Antibody Fv variants against an Acidobacteriota PqqD family protein

The binder covers a stretch of beta strands, their connecting loops and the neighboring helices on a PqqD family protein from unclassified Acidobacteriota. This surface mixes hydrophobic side chains, acidic groups and exposed backbone. All structures here are modeled, and every effect on binding is a prediction drawn from them, not a measurement.

Target sequence: MSAPAPVFWQKNPALAWREIDGETIIISPNDSVMHELNDTGSFLWKNIDGRKSAAELAELLVENYEVTPDIALSDTQALLEEMASRKLLVTVPATLGVSP

Starting Fv: VH: QVQLVQSGAEVKKPGASVKVSCKASGYTFTDYKINWMRQAPGQGLEWMGWIDPEDGETTYADKFQGRVTFTLDTSISTAYMELSRLRSDDTAVYYCAREDSPDDDFSLALKIWGQGTLVTVSS VL: DVVMTQSPLSLPVTLGQPASISCRSSQSSGWMSTSLTTHWYLQKPGQSPQLLIYLGRIRFSGVPDRFSGSGSGTDFTLKISRVEAEDVGVYYCMQAPQLPRTFGQGTKLEIK

Computed backbone of the complex, before any changes:
């Protein structure tokens, strides 16, 4: 019996982004839309690489911030879904033991 | 020298249309979006939308959707704003401004402004 | 739409004294900040608006260092350390990140 395969999160490759004064700014050049991430958003953005599920990203929050695992997971899931709704992220299917 | 020079003042009647031009010089016209704003007498600034000269893509503020059209003539580095079905409360100074490119300072600031075009709508 | 609320709307100032203008964004998010996404413009009497501060804190070319910008969360501030006669005009904050782009109502700075 196996758990369902997790979904991995990837930055949308069409975006431009940079760190300015320690904060992450993301620009969609086509739309002239900008997003500025706060400290935890910037931390998650840095760690989104197409190889991590929401649960794995939440574990990084628990390791680096004063947050409980349940809160970290629910906040991370909500954040990823909102970033995806704004076209900042895409998902890729995780594959067992392989990452391209 | 980078500049935007707009067409002259216009007087229109309600129901008419107006077309304001914005001629760019001193830079590669297709590299920067042109934003349009207006300012009613004694009032603040209001953003109307932008046009991307690279591909002609436009975005309009909802308030103006259906009445405003942005167009280009890239052969003369000129952007146009046309506002239709004019009302007396469309009386304003209309501005074009060049939007900063992410490749410059990674900002969306409006760094270069035209001189403004007064449009008066009166019966 | 994101509403930018400026305070005060009228700012009489004595020459040589400091001035401070506030701008508040209606936008709020648990993972977003707006401290760097606000730009400030000055419209001098009879002129087009001109960029003063961008990304919340960077002075545009030619802007004197008596101007500074700061912000935290949804609250942004433009400060003038010593007001000069040439600083008279209407100051606008603008949020650029979200569409439609929106300006504050303006703050009219006058020498009293």
């Amino acid at each position: 019996m196996s758990a369902p395969a997790p979904v991995f999160w990837q930055k949308n490759p069409a975006l431009a982004w940079r760190e300015i004064d320690g904060e992450t700014i993301i620009i969609s050049p086509n739309d002239s839309v900008m997003h500025e991430l706060n400290d935890t958003g910037s931390f998650l953005w840095k760690n989104i690489d197409g190889r991590k599920s929401a649960a794995e990203l939440a574990e990084l929050l628990v390791e680096n911030y004063e947050v409980t695992p349940d809160i970290a997971l629910s906040d991370t899931q909500a954040l990823l879904e909102e970033m995806a709704s704004r076209k900042l992220l895409v998902t890729v299917p995780a594959t067992l033991g392989v990452s391209p | 020298q980078v500049q935007l020079v707009q067409s002259g003042a216009e007087v229109k009647k309600p129901g008419a249309s107006v077309k304001v031009s914005c001629k760019a010089s001193g830079y590669t016209f297709t590299d920067y979006k042109i934003n349009w704003m207006r300012q009613a007498p004694g009032q603040g600034l209001e953003w109307m939308g932008w046009i991307d000269p690279e591909d002609g893509e436009t975005t309009y503020a909802d308030k103006f959707q259906g009445r405003v059209t942005f167009t280009l003539d890239t052969s003369i580095s000129t952007a146009y704003m046309e506002l239709s079905r004019l009302r007396s409360d469309d009386t304003a100074v209309y501005y074009c401004a060049r939007e900063d490119s992410p490749d410059d300072d990674f900002s969306l600031a409006l760094k270069i402004w035209g001189q403004g075009t007064l449009v008066t709508v009166s019966s | 739409d994101v509403v930018m609320t400026q305070s005060p709307l009228s700012l009489p100032v004595t020459l040589g004294q400091p001035a401070s203008i506030s701008c508040r964004s209606s936008q709020s998010s648990g993972w977003m900040s707006t401290s760097l996404t606000t730009h400030w413009y000055l419209q001098k009497p009879g002129q087009s608006p001109q960029l003063l501060i961008y990304l919340g804190r960077i002075r545009f070319s030619g802007v004197p260092d008596r101007f500074s910008g700061s912000g935290s969360g949804t609250d942004f501030t433009l400060k003038i350390s010593r007001v000069e006669a040439e600083d008279v005009g209407v100051y606008y904050c603008m949020q650029a990140p979200q569409l439609p782009r929106t300006f504050g109502q303006g703050t009219k700075l006058e020498i009293k």

Binder residues carry H: or L: for the heavy or light chain, and target residues have no prefix. Numbering is sequential along each chain and follows no antibody scheme. Each variant is built on and compared with the baseline, the best design so far.

The call for H:E99R/L:G30E is that predicted binding is down. In the baseline, H:Glu99 hydrogen-bonds to Ser32, and the backbone of L:Gly30 to Asn38. The variant has no reliable pose, so its contacts are unknown. Arginine may disrupt the Ser32 bond, and the new glutamate may be repelled by nearby Asp75.

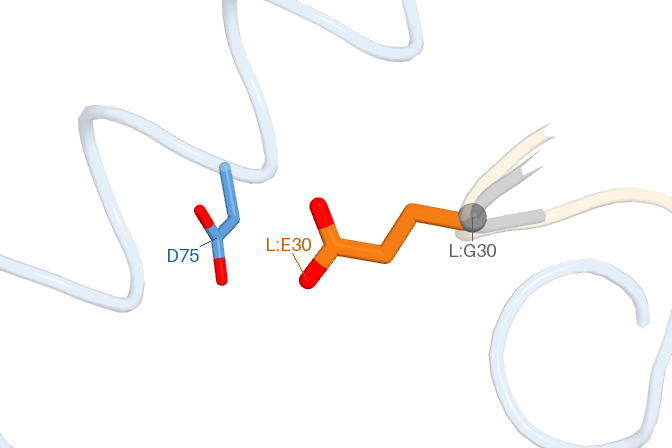
L:G30E beside Asp75, with the old side chain in gray, the new one in orange and the target in blue. Each close-up shows one of several predicted models, with close polar atoms joined by dashes; some don't hold up in repeat predictions, and the text doesn't count them.

With H:F106L/L:W31F, the binder is expected to bind less readily. H:Phe106 in CDR-H3 lies against Ala16, Trp17, Arg18, Ile25 and Ile27. L:Trp31 in CDR-L1 sits among Leu37, Leu79, Met83, Arg86 and Leu88 and hydrogen-bonds to Glu82. The variant cannot be placed with confidence, but both replacements are smaller and plausibly fill these sites less well.

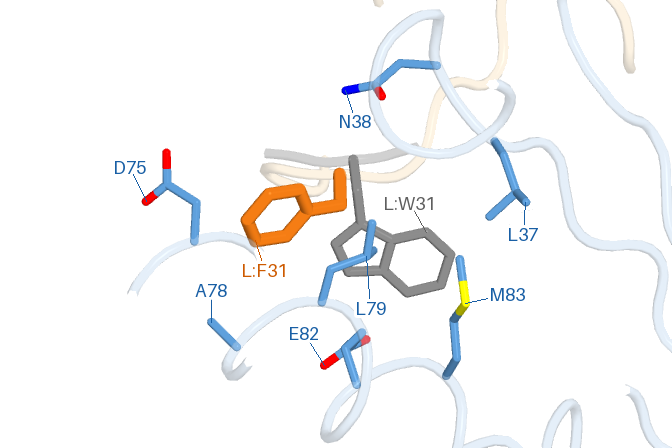
L:W31F with Leu37, Asn38, Leu79, Glu82 and Met83.

Predicted affinity for H:F106Y/L:T34P is severely compromised. Tyrosine adds a hydroxyl at the largely nonpolar H:Phe106 site. L:Thr34 only grazes Glu36, but its neighbors bond to that residue through their backbones, an arrangement proline could distort. With no dependable pose, either change could be responsible.

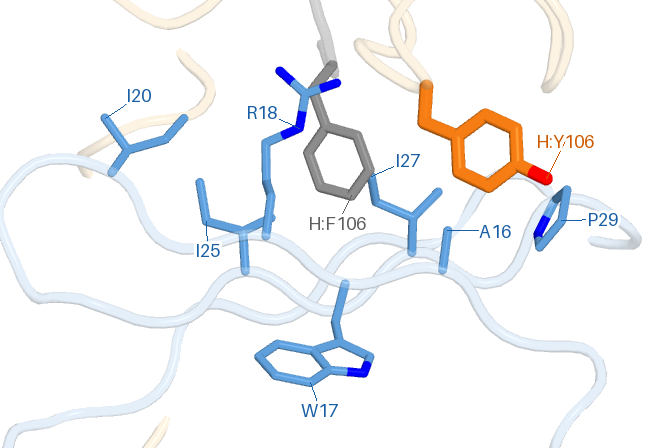
H:F106Y with Ala16, Trp17, Arg18, Ile25 and Ile27.

When L:L36N/L:L55Y is introduced, the modeled complex is weaker. L:Leu36 rests on Ile20, Ile25 and Glu36, while L:Leu55 in CDR-L2 only brushes Ile20, Ile25 and Met34. The new contacts are unresolved. A short, polar asparagine may cover the isoleucines poorly, and tyrosine may crowd them.

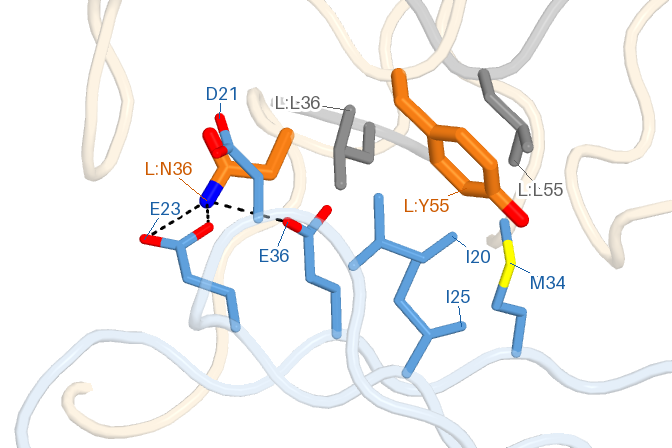
L:L36N/L:L55Y with Ile20, Ile25, Met34 and Glu36.

For H:S107V/L:S33G, computed binding is down. H:Ser107 makes only glancing contact with Ile27 and Met34, whereas L:Ser33 bonds to Glu36 through both backbone and hydroxyl. Glycine removes that hydroxyl and may loosen the loop, though the variant's pose is too uncertain to confirm this.

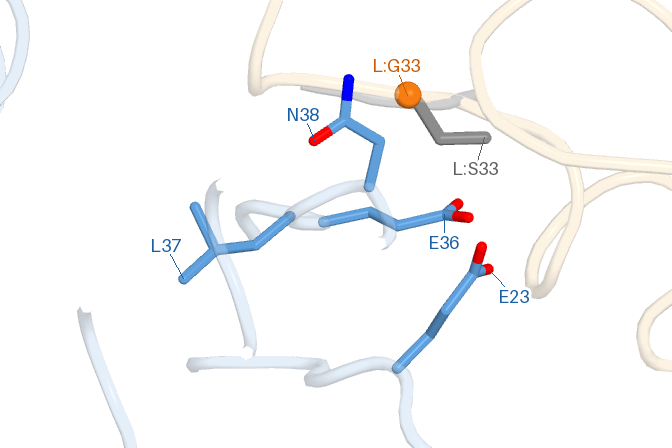
L:S33G with Glu23, Glu36, Leu37 and Asn38.

With L:T37S, the binder is predicted to bind about as before. Serine gives up threonine's packing against Met34 and Glu36, keeps the backbone bond to Glu36 and adds a side-chain bond to it. Elsewhere, the H:Pro102 backbone gains a bond to Arg18. Gains and losses appear to cancel, and the change is not kept.

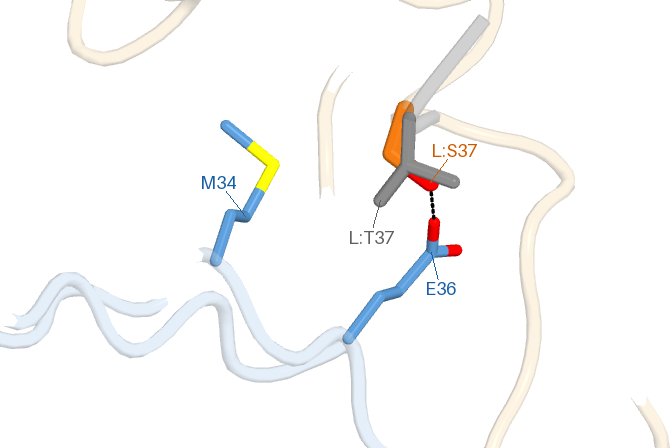
L:T37S with Met34 and Glu36.

Expected affinity for H:P102D/L:L99F is compromised. In the baseline, H:Pro102 leans on Ile27, and L:Leu99 in CDR-L3 on Val33. No trustworthy pose emerges for the variant. Aspartate would put a charge against a hydrophobic side chain, and phenylalanine may be too bulky beside Val33.

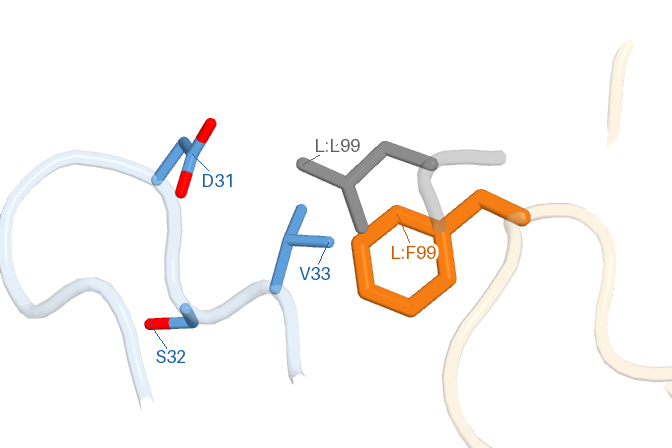
L:L99F with Asp31, Ser32 and Val33.

When H:F106Q/L:S35Y is introduced, the predicted complex is far weaker. Glutamine replaces the aromatic ring lying on the strands, and tyrosine replaces a small serine that hydrogen-bonds to Glu23 and Glu36. Lost packing and crowding are both plausible, but the model settles on no clear binding arrangement.

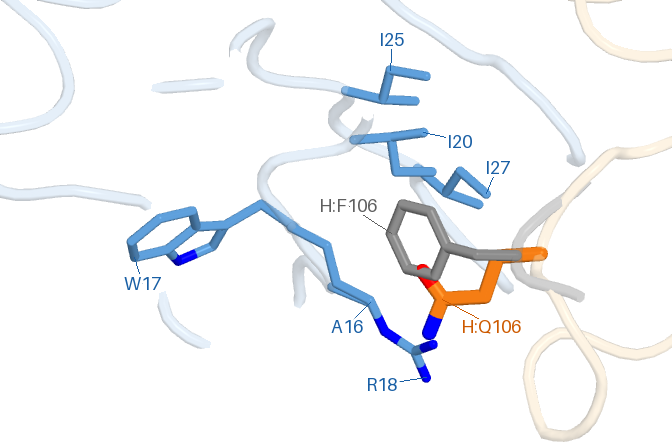
H:F106Q, laid onto the baseline pose, with Ala16, Trp17, Arg18, Ile25 and Ile27.

The call for H:L108V/L:R101L is that predicted binding is sharply down. H:Leu108 touches Ile27, Ser32 and Met34, and L:Arg101 donates a hydrogen bond to the Ser32 backbone. Valine has less reach and a leucine side chain cannot make that bond, which may explain the loss, although the pose is uncertain. The starting design remains the baseline.

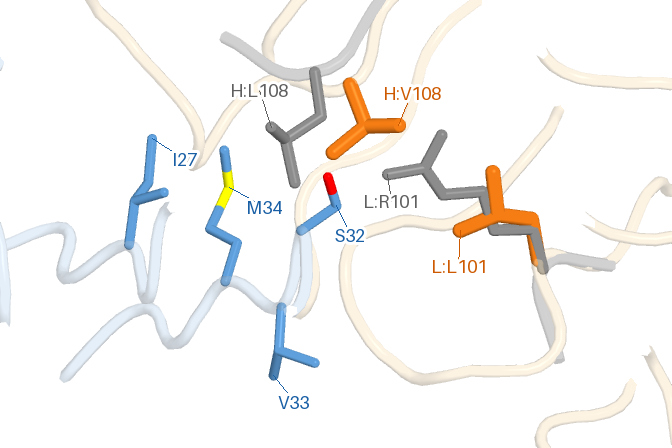
H:L108V/L:R101L, laid onto the baseline pose, with Ile27, Ser32, Val33 and Met34.

With L:L36R, the binder is expected to bind more readily. Arginine keeps leucine's contacts with Ile20, Ile25 and Glu36 and adds a salt bridge to Asp21. Its long hydrocarbon stem apparently stands in for leucine while its charged tip suits the acidic surroundings. L:Arg57 loses its own bridge to Asp21, and packing shifts elsewhere, with L:Leu55 taking the place of L:Pro97 against Met34. This variant becomes the baseline.

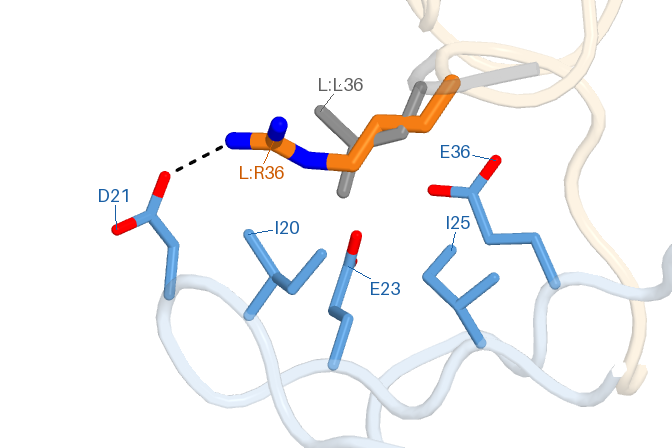
L:L36R with Ile20, Asp21, Glu23, Ile25 and Glu36.

Predicted affinity for L:G30R/L:M32F is greatly improved. L:Arg30 retains the backbone bond to Asn38 and adds a salt bridge to Asp75. L:Met32 touches Leu37 and Arg86 in the current baseline, and phenylalanine extends this to His35, Glu82, Met83 and Leu88, between strand and helix. Charge pairing and fuller packing probably both help, but their shares cannot be separated. Both changes are carried forward.

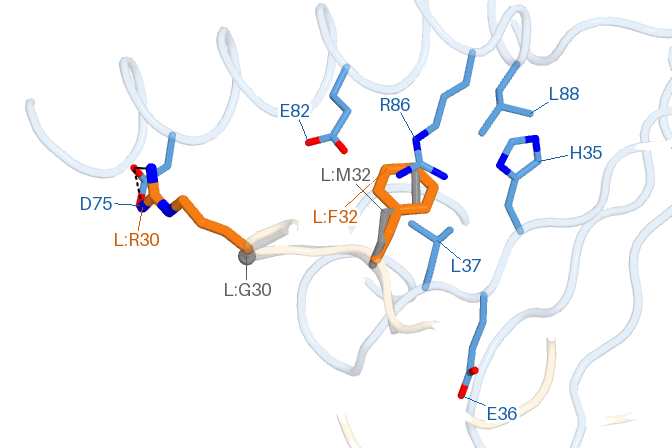
L:G30R/L:M32F with His35, Leu37, Asp75, Glu82, Arg86 and Leu88.

When L:R30G/L:T37L is introduced, the modeled complex is much weaker. Returning to glycine preserves the Asn38 bond but removes the Asp75 salt bridge, and L:Ser29 loses a hydrogen bond to Glu82. L:Leu37 touches Met34 and Glu36 where threonine touches Met34 and His35. The result fits a useful role for L:Arg30, though the larger leucine may also carry a cost. Neither change is kept.

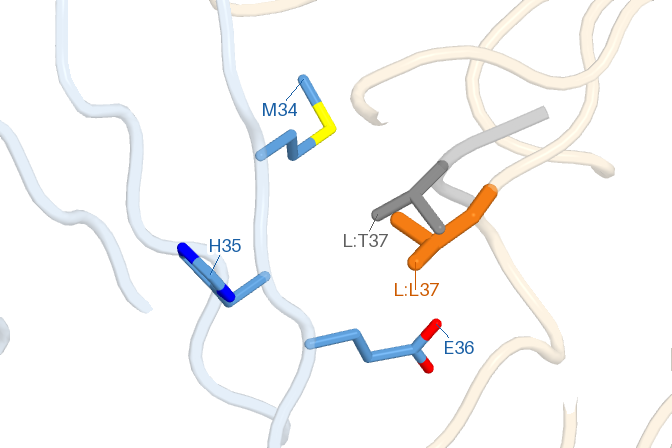
L:T37L with Met34, His35 and Glu36.

For H:L108Y/L:A96E, computed binding is down. Tyrosine stays on Ile27 and Ser32 and trades Val33 for Met34. L:Glu96 still touches Met34 but loses alanine's backbone pairing with it, while H:Lys33 loses its bond to the Pro29 backbone. The larger side chains may push this part of the interface out of alignment. The baseline stands.

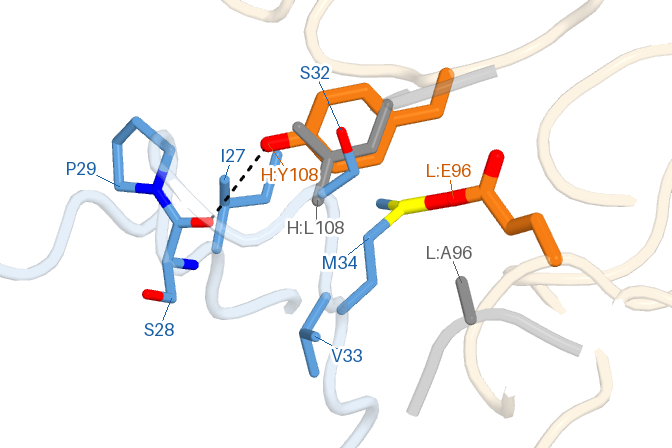
H:L108Y/L:A96E with Ile27, Pro29, Ser32, Val33 and Met34.

With L:S33T/L:A96V, the binder is predicted to bind more readily. L:Thr33 keeps the backbone pairing with Glu36 and makes a side-chain bond to it that serine lacks in the current baseline. L:Val96 preserves alanine's backbone bond and packing with Met34. Elsewhere, L:Arg36 gains a salt bridge to Glu36 and H:Leu108 regains contact with Met34. These small, beta-branched residues may steady the strand-like backbone, though neither is tested alone. Both join the baseline.

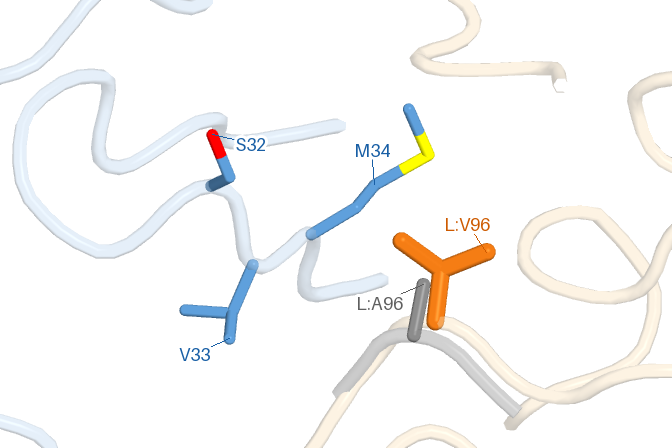
L:A96V with Ser32, Val33 and Met34.

Expected affinity for L:S35T/L:L55V is severely compromised. L:Thr35 keeps the backbone bond to Glu36 but loses serine's side-chain bond, and L:Val55 no longer reaches Met34. The bridge from L:Arg36 to Glu36 and the backbone bond from L:Val96 to Met34 also disappear, suggesting that even conservative changes here can unsettle neighboring contacts. Neither is kept.

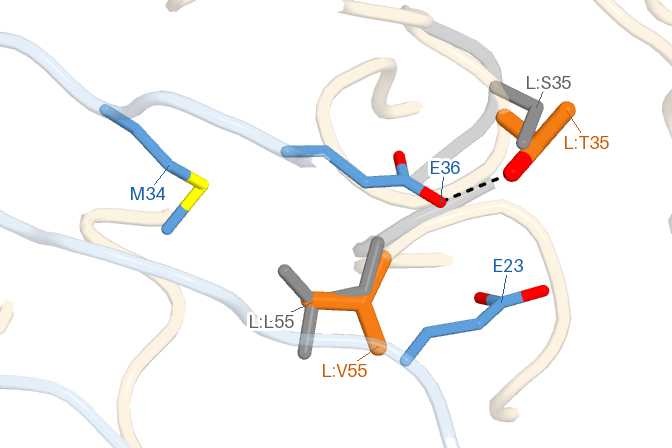
L:S35T/L:L55V with Glu23, Met34 and Glu36.

The best design overall carries L:G30R/L:M32F/L:S33T/L:L36R/L:A96V. Its predicted binding is far better than that of the start, and its interface is modeled with confidence.

Final Fv: VH: QVQLVQSGAEVKKPGASVKVSCKASGYTFTDYKINWMRQAPGQGLEWMGWIDPEDGETTYADKFQGRVTFTLDTSISTAYMELSRLRSDDTAVYYCAREDSPDDDFSLALKIWGQGTLVTVSS VL: DVVMTQSPLSLPVTLGQPASISCRSSQSSRWFTTSRTTHWYLQKPGQSPQLLIYLGRIRFSGVPDRFSGSGSGTDFTLKISRVEAEDVGVYYCMQVPQLPRTFGQGTKLEIK

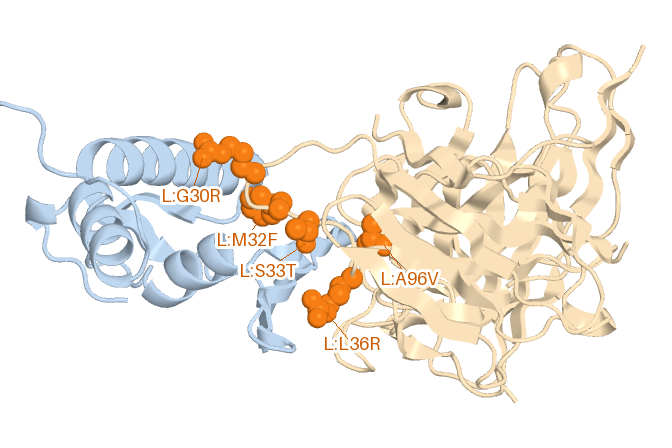
The whole final complex, with the target in pale blue, the binder in pale orange and the side chains that differ from the start as orange spheres.

The predictions favor a binder that pairs with the target's exposed backbone, here through L:Val96 at Met34, L:Thr33 at Glu36 and L:Trp31 at Asn38. Around that pairing they favor positive charge facing acidic residues, with L:Arg30 at Asp75 and L:Arg36 among Asp21, Glu23 and Glu36.

Aromatic rings suit the broader hydrophobic sites. H:Phe106 lies on the strands, L:Phe32 occupies much of the site first held by L:Trp31, and the tryptophan now rests on Gly41, Asp75, Ala78 and Leu79. Leucines at H:108, L:55 and L:99 cover Ile27, Val33 and Met34 between them. Polar side chains complete the interface, with L:Ser35 bonding to Glu36 and H:Lys33, H:Glu99 and L:Arg101 to Ser32.

The cautions come from paired changes, so they are less certain for any one position. The predictions disfavor replacing H:Phe106, shrinking L:Trp31, resizing those leucines or L:Ser35, and removing the hydrogen-bond partners of Ser32. They also argue against acidic residues at L:30, L:96 or H:102, and against glycine at L:33 or proline at L:34, where CDR-L1 runs along the target's strand.